# Nanobody mutations against a DUF2442 domain-containing protein

The target was a DUF2442 domain-containing protein from Bacillota: MKSDNLDFFPEVFQAVAGKNFTVYAYMNDGQVRLYDMKPVIKRGGVFKVLENENIFREKLTVLNNSIAWDLSGDRDESRCIDIDPFQVFHSPIVNDFPEDAPDAE

The starting nanobody, numbered sequentially along its chain, was: DVQLVESGGGLVQAGGSLRLSCAASGFTFSDYNMYWGRQAPGKGREWVSGIFDDGKFTAYASSVKGRFTISRDNAKNTLYLQMNNLKPEDTALYYCARQEQPGSARLYWGQGTQVTVSS

Every structure and binding effect here was predicted from computer models, and none was measured.

## I51L and S104N

With I51L and S104N, the target was predicted to be held more weakly. S104, in CDR3, had hydrogen-bonded to target D82, while I51 only grazed target F86. The mutant had no reliable pose, so a disturbed D82 bond was just one possibility. The starting design remained our template.

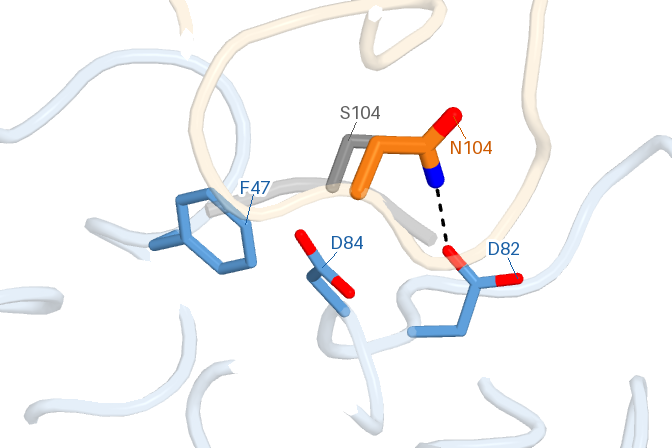
S104N near target F47, D82 and D84, with the old side chain gray, the new one orange and target residues blue. In every panel, a dashed line is a polar contact in that particular model; only those that persist from model to model count as bonds in the text.

## F57K and S104G

Checked in silico, F57K with S104G looked like a downgrade. The F57 ring in CDR2 had rested against target F86 and H90. Lysine replaced that ring with a charge, and glycine removed the hydroxyl that bonded target D82. Either could have hurt, but the mutant could not be placed confidently.

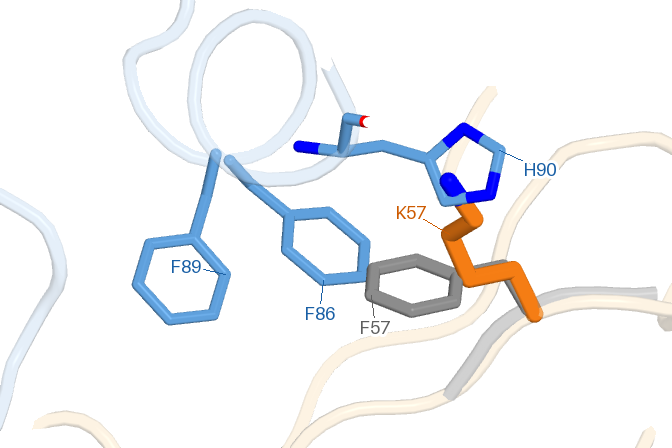
F57K, laid onto the template's pose, beside target F86, F89 and H90.

## Q101E and A105R

For Q101E with A105R, the computed verdict was a large gain. Binder residue 101 shifted from target V46 to F47. A105 had touched only target D82; arginine kept a backbone bond there, bonded to the backbone of target N64, and lay along N64 and D82 through P85. A long, positive side chain plausibly suited this acidic stretch, though neither mutation was tested alone. Both entered the template.

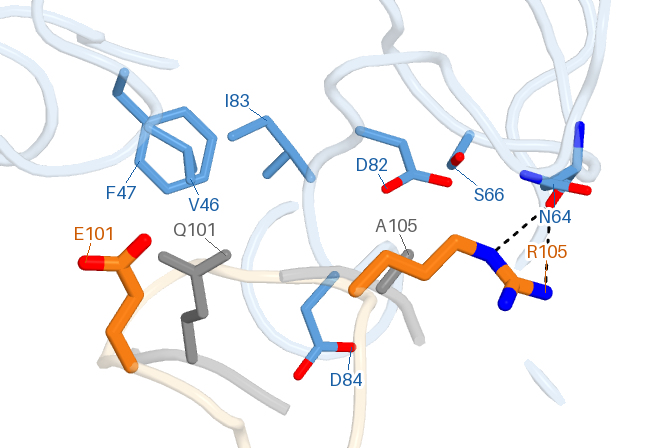
A105R and Q101E among target V46, F47, N64, D82, I83 and D84.

## Y35F and F57D

Adopting Y35F and F57D was predicted to weaken the hold greatly. No dependable pose emerged, but phenylalanine lacked the hydroxyl that Y35 had offered target D84. Aspartate put a negative charge where the template's F57 met target S3, D4, L6, F86 and F89, probably a poor match for those largely oily or acidic neighbors.

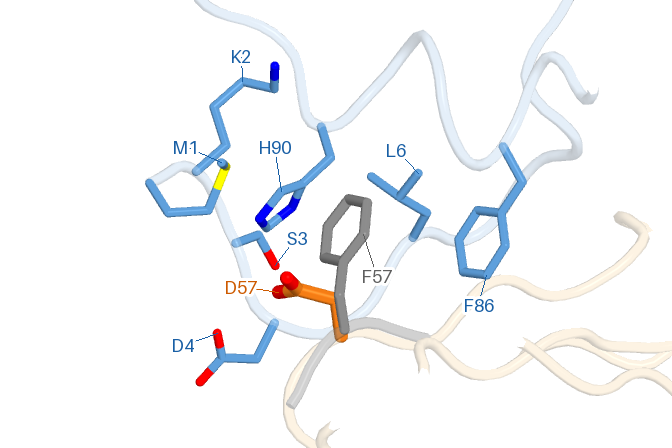
F57D, laid onto the template's pose, near target S3, D4, L6 and F86.

## T58R and Q99N

In silico, T58R with Q99N looked like a wash, so the template stood. Arginine preserved the backbone bonds to target D4 and L6, losing threonine's additional bond to D4. The shorter N99 reached target D84 but no longer Q87, suggesting that this link to Q87 was dispensable.

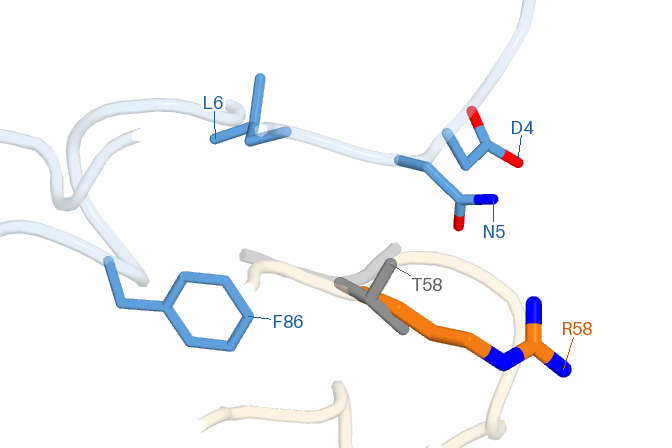
T58R alongside target D4, N5, L6 and F86.

## F52I and E101Q

The computed verdict on F52I with E101Q was neutral, and neither was kept. Isoleucine retained the ring's contacts with target F86 and H90, but not Q87. Q101 stayed against target F47 and added bonds to the backbone of G44 and V46. Elsewhere, polar contacts appeared and aromatic ones disappeared, perhaps cancelling out.

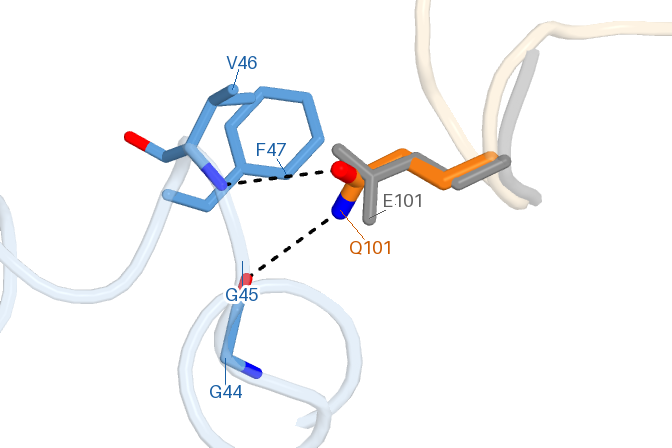
E101Q beside target G44, G45, V46 and F47.

## F52I and F57Y

With F52I and F57Y, the target was expected to be held equally tightly, leaving the template unchanged. I52 again gave up target Q87. Y57 kept target D4 and F86, trading S3, L6 and F89 for H90. Both positions still covered F86, which may have been what mattered.

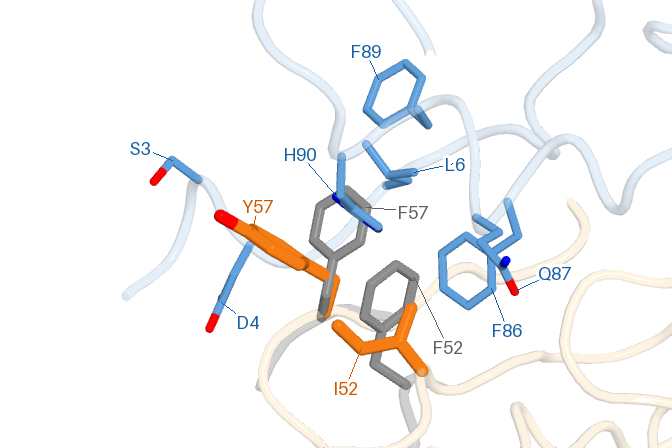
F57Y and F52I among target D4, L6, F86, Q87, F89 and H90.

## F52L and E101Q

Once modelled, F52L with E101Q looked like an even trade and was set aside. Leucine, like isoleucine, touched target F86 and H90 without Q87. Q101 added a bond to the backbone of target V46, and binder D31 gained a salt bridge to target R43, while binder G103 lost its bond to target Q87.

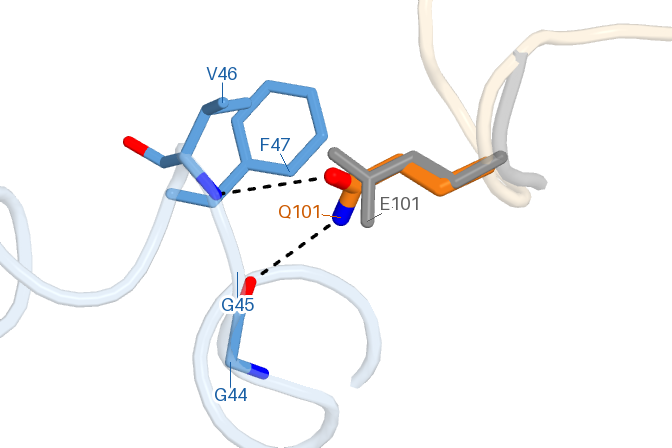
E101Q next to the target segment from G44 to F47.

## N33Q and T58N

For N33Q with T58N, the predicted verdict was a loss. N33, in CDR1, had only skimmed the target, whereas glutamine leaned on target Q87. N58 kept the backbone bonds to target D4 and L6 but dropped threonine's extra bond. R58 had done likewise in a neutral mutant, so the contacts left this decline unexplained.

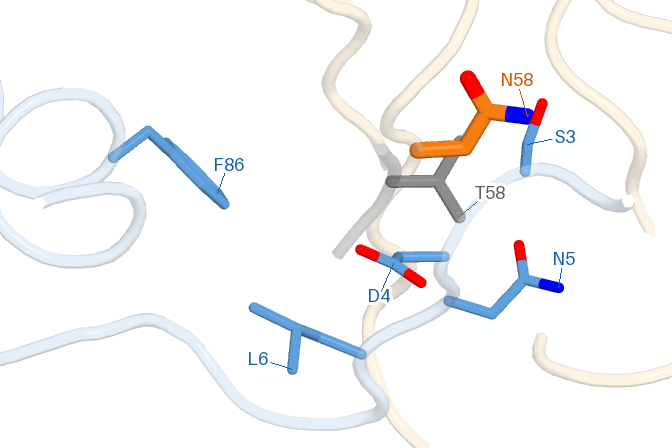
T58N near target S3, D4, N5, L6 and F86.

## F52N and R106N

Taking on F52N and R106N was predicted to loosen the hold sharply. R106 had formed a salt bridge with target D82 and bonded to the backbone of E77, S78 and C80. Asparagine offered neither that charge and reach nor, at binder position 52, a hydrophobic face for target F86. Without a trustworthy pose, both remained suspects.

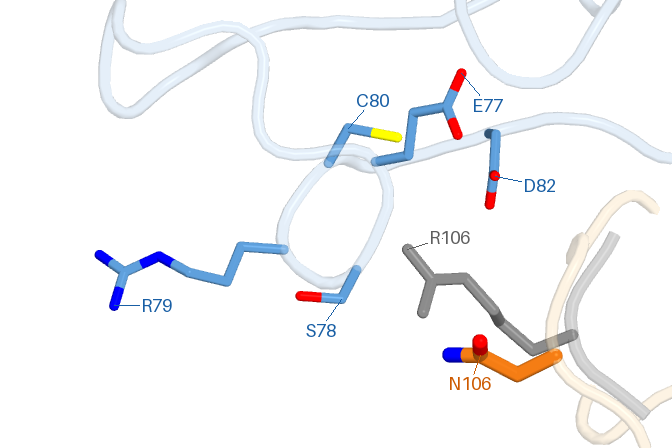
R106N, laid onto the template's pose, by target E77, S78, C80 and D82.

## F57Y and A59M

Checked computationally, F57Y with A59M looked like a major downgrade. Y57 touched only target F86 and H90, while methionine kept F86 but exchanged alanine's contact with target L6 for P10. Since F57Y had appeared in a neutral mutant, methionine or the combination may have dislodged the target's N-terminal segment.

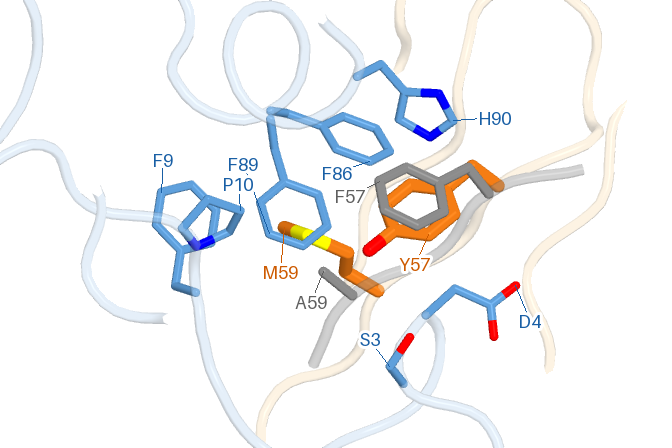
F57Y and A59M among target S3, D4, P10, F86, F89 and H90.

## Y35K and F52M

The modelled verdict on Y35K with F52M was a loss. Lysine turned the hydrogen bond with target D84 into a salt bridge but surrendered tyrosine's contact with F86. M52 kept target F86 and H90 without Q87, and binder W47 left target F8. The new charge pairing apparently could not repay the lost packing.

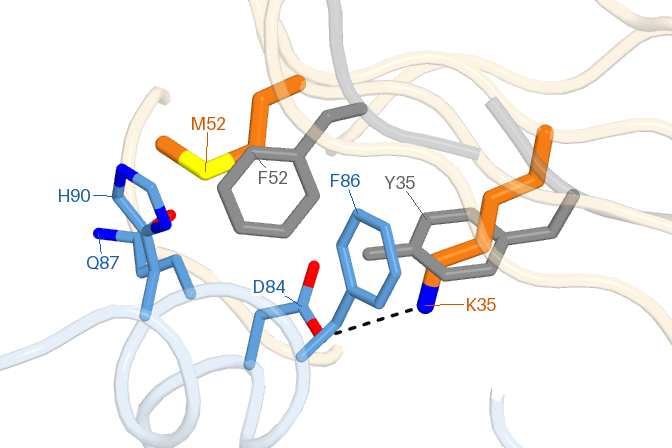
F52M and Y35K around target D84, F86, Q87 and H90.

## K56L and R105V

With K56L and R105V, the target was expected to be held far more weakly. K56 had merely brushed target D4, whereas R105 had spanned target N64 and D82 through P85. That made the short, uncharged valine the likelier cause, although the mutations came together and the resulting pose was uncertain.

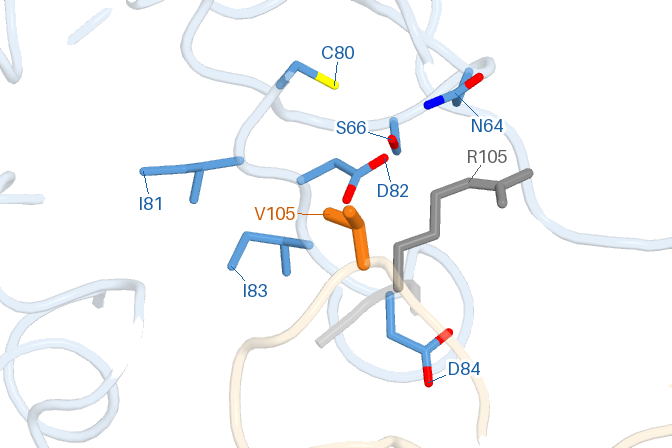
R105V, laid onto the template's pose, near target N64, S66, D82, I83 and D84.

## T58W and P102S

In silico, T58W with P102S looked like a severe downgrade. T58 had paired with the backbone of target D4 and L6, and P102 had rested on target R43. Tryptophan might have crowded that pairing, or serine might have loosened CDR3; there was no convincing pose to settle it.

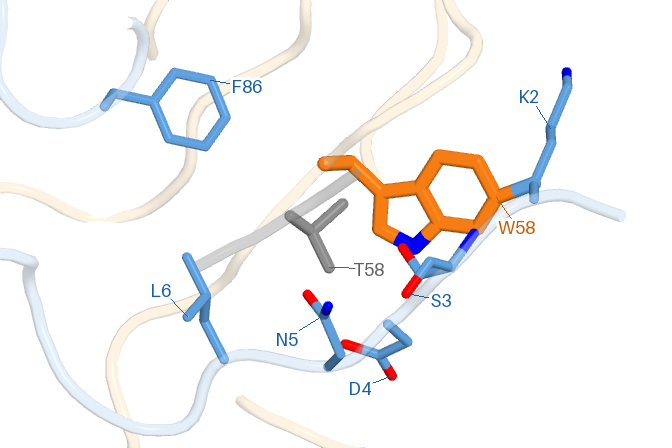
T58W beside target K2 through L6 and F86.

## G50V and E101Y

For G50V with E101Y, the computed verdict was a large gain. Valine pressed against target F86, which glycine had hardly reached, and binder W47 joined it. Tyrosine kept glutamate's contact with target F47, added V46, and hydrogen-bonded to both the side chain and backbone of target D82. Better filling of either site could have explained the gain. Both mutations entered the template.

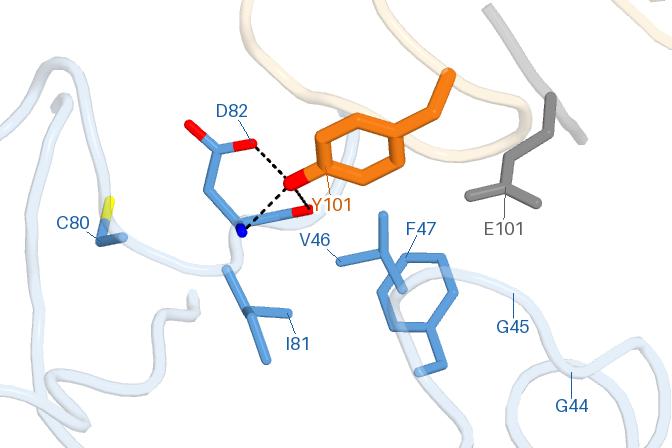
E101Y among target V46, F47, C80, I81 and D82.

## T58Y and A59F

Adding T58Y and A59F was predicted to leave the hold about as tight, and neither was adopted. In this template T58 touched target M1; tyrosine instead lay against K2 and S3 and made backbone bonds to K2 and D4. F59 added target D4 and F89 to alanine's L6 and F86. However, binder F57 lost target D4 and F86, so one ring may simply have displaced another.

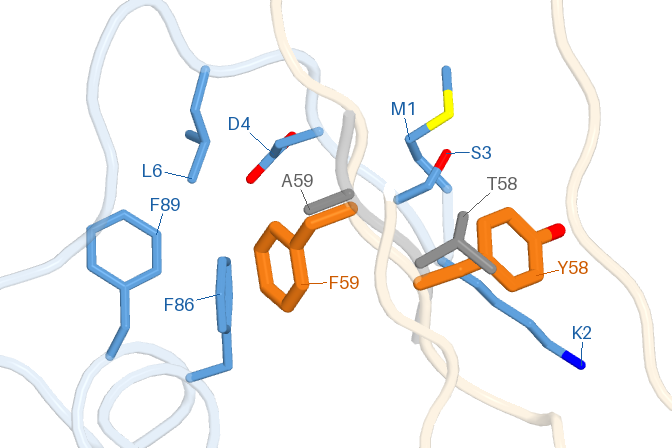
T58Y and A59F near target M1 through D4, L6, F86 and F89.

## The design with G50V, Q101Y and A105R

The best design overall, predicted to bind far better than the start and modelled with a confident interface, was: DVQLVESGGGLVQAGGSLRLSCAASGFTFSDYNMYWGRQAPGKGREWVSVIFDDGKFTAYASSVKGRFTISRDNAKNTLYLQMNNLKPEDTALYYCARQEYPGSRRLYWGQGTQVTVSS

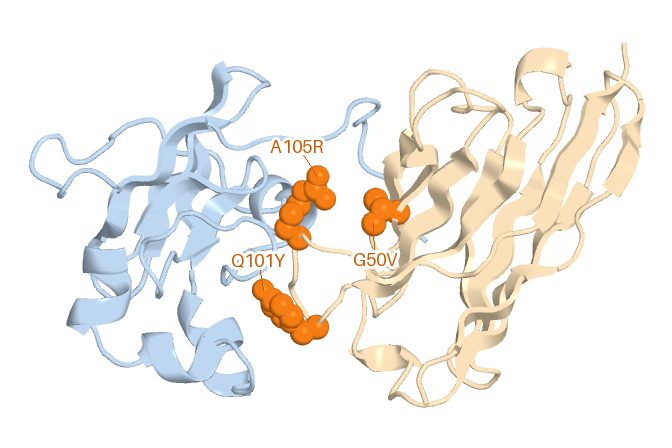
The whole final complex, with the target pale blue, the binder pale orange and the side chains from G50V, Q101Y and A105R as orange spheres.

So what did this target want? The predictions favored a hydrophobic cradle around target F86, built from binder Y35, W47, V50, F52, F57 and A59. Within paired mutations, position 52 tolerated isoleucine or leucine, while position 57 held up only with an aromatic ring.

They also favored hydrogen-bonding partners for the target's aspartates: binder N33, Y35, Q99 and the G103 backbone at D84, and binder S104 with the long, positive R105 and R106 at D82. Tyrosine at binder position 101 linked D82 to the hydrophobic target V46 and F47.

The predictions disfavored mutants that put charge at binder position 57, shortened either arginine, replaced Y35 or S104, or paired T58W with P102S or F57Y with A59M, though every such warning came from a double mutation. Extra hydrogen bonds or salt bridges did not reliably improve predicted binding, especially when packing was lost elsewhere.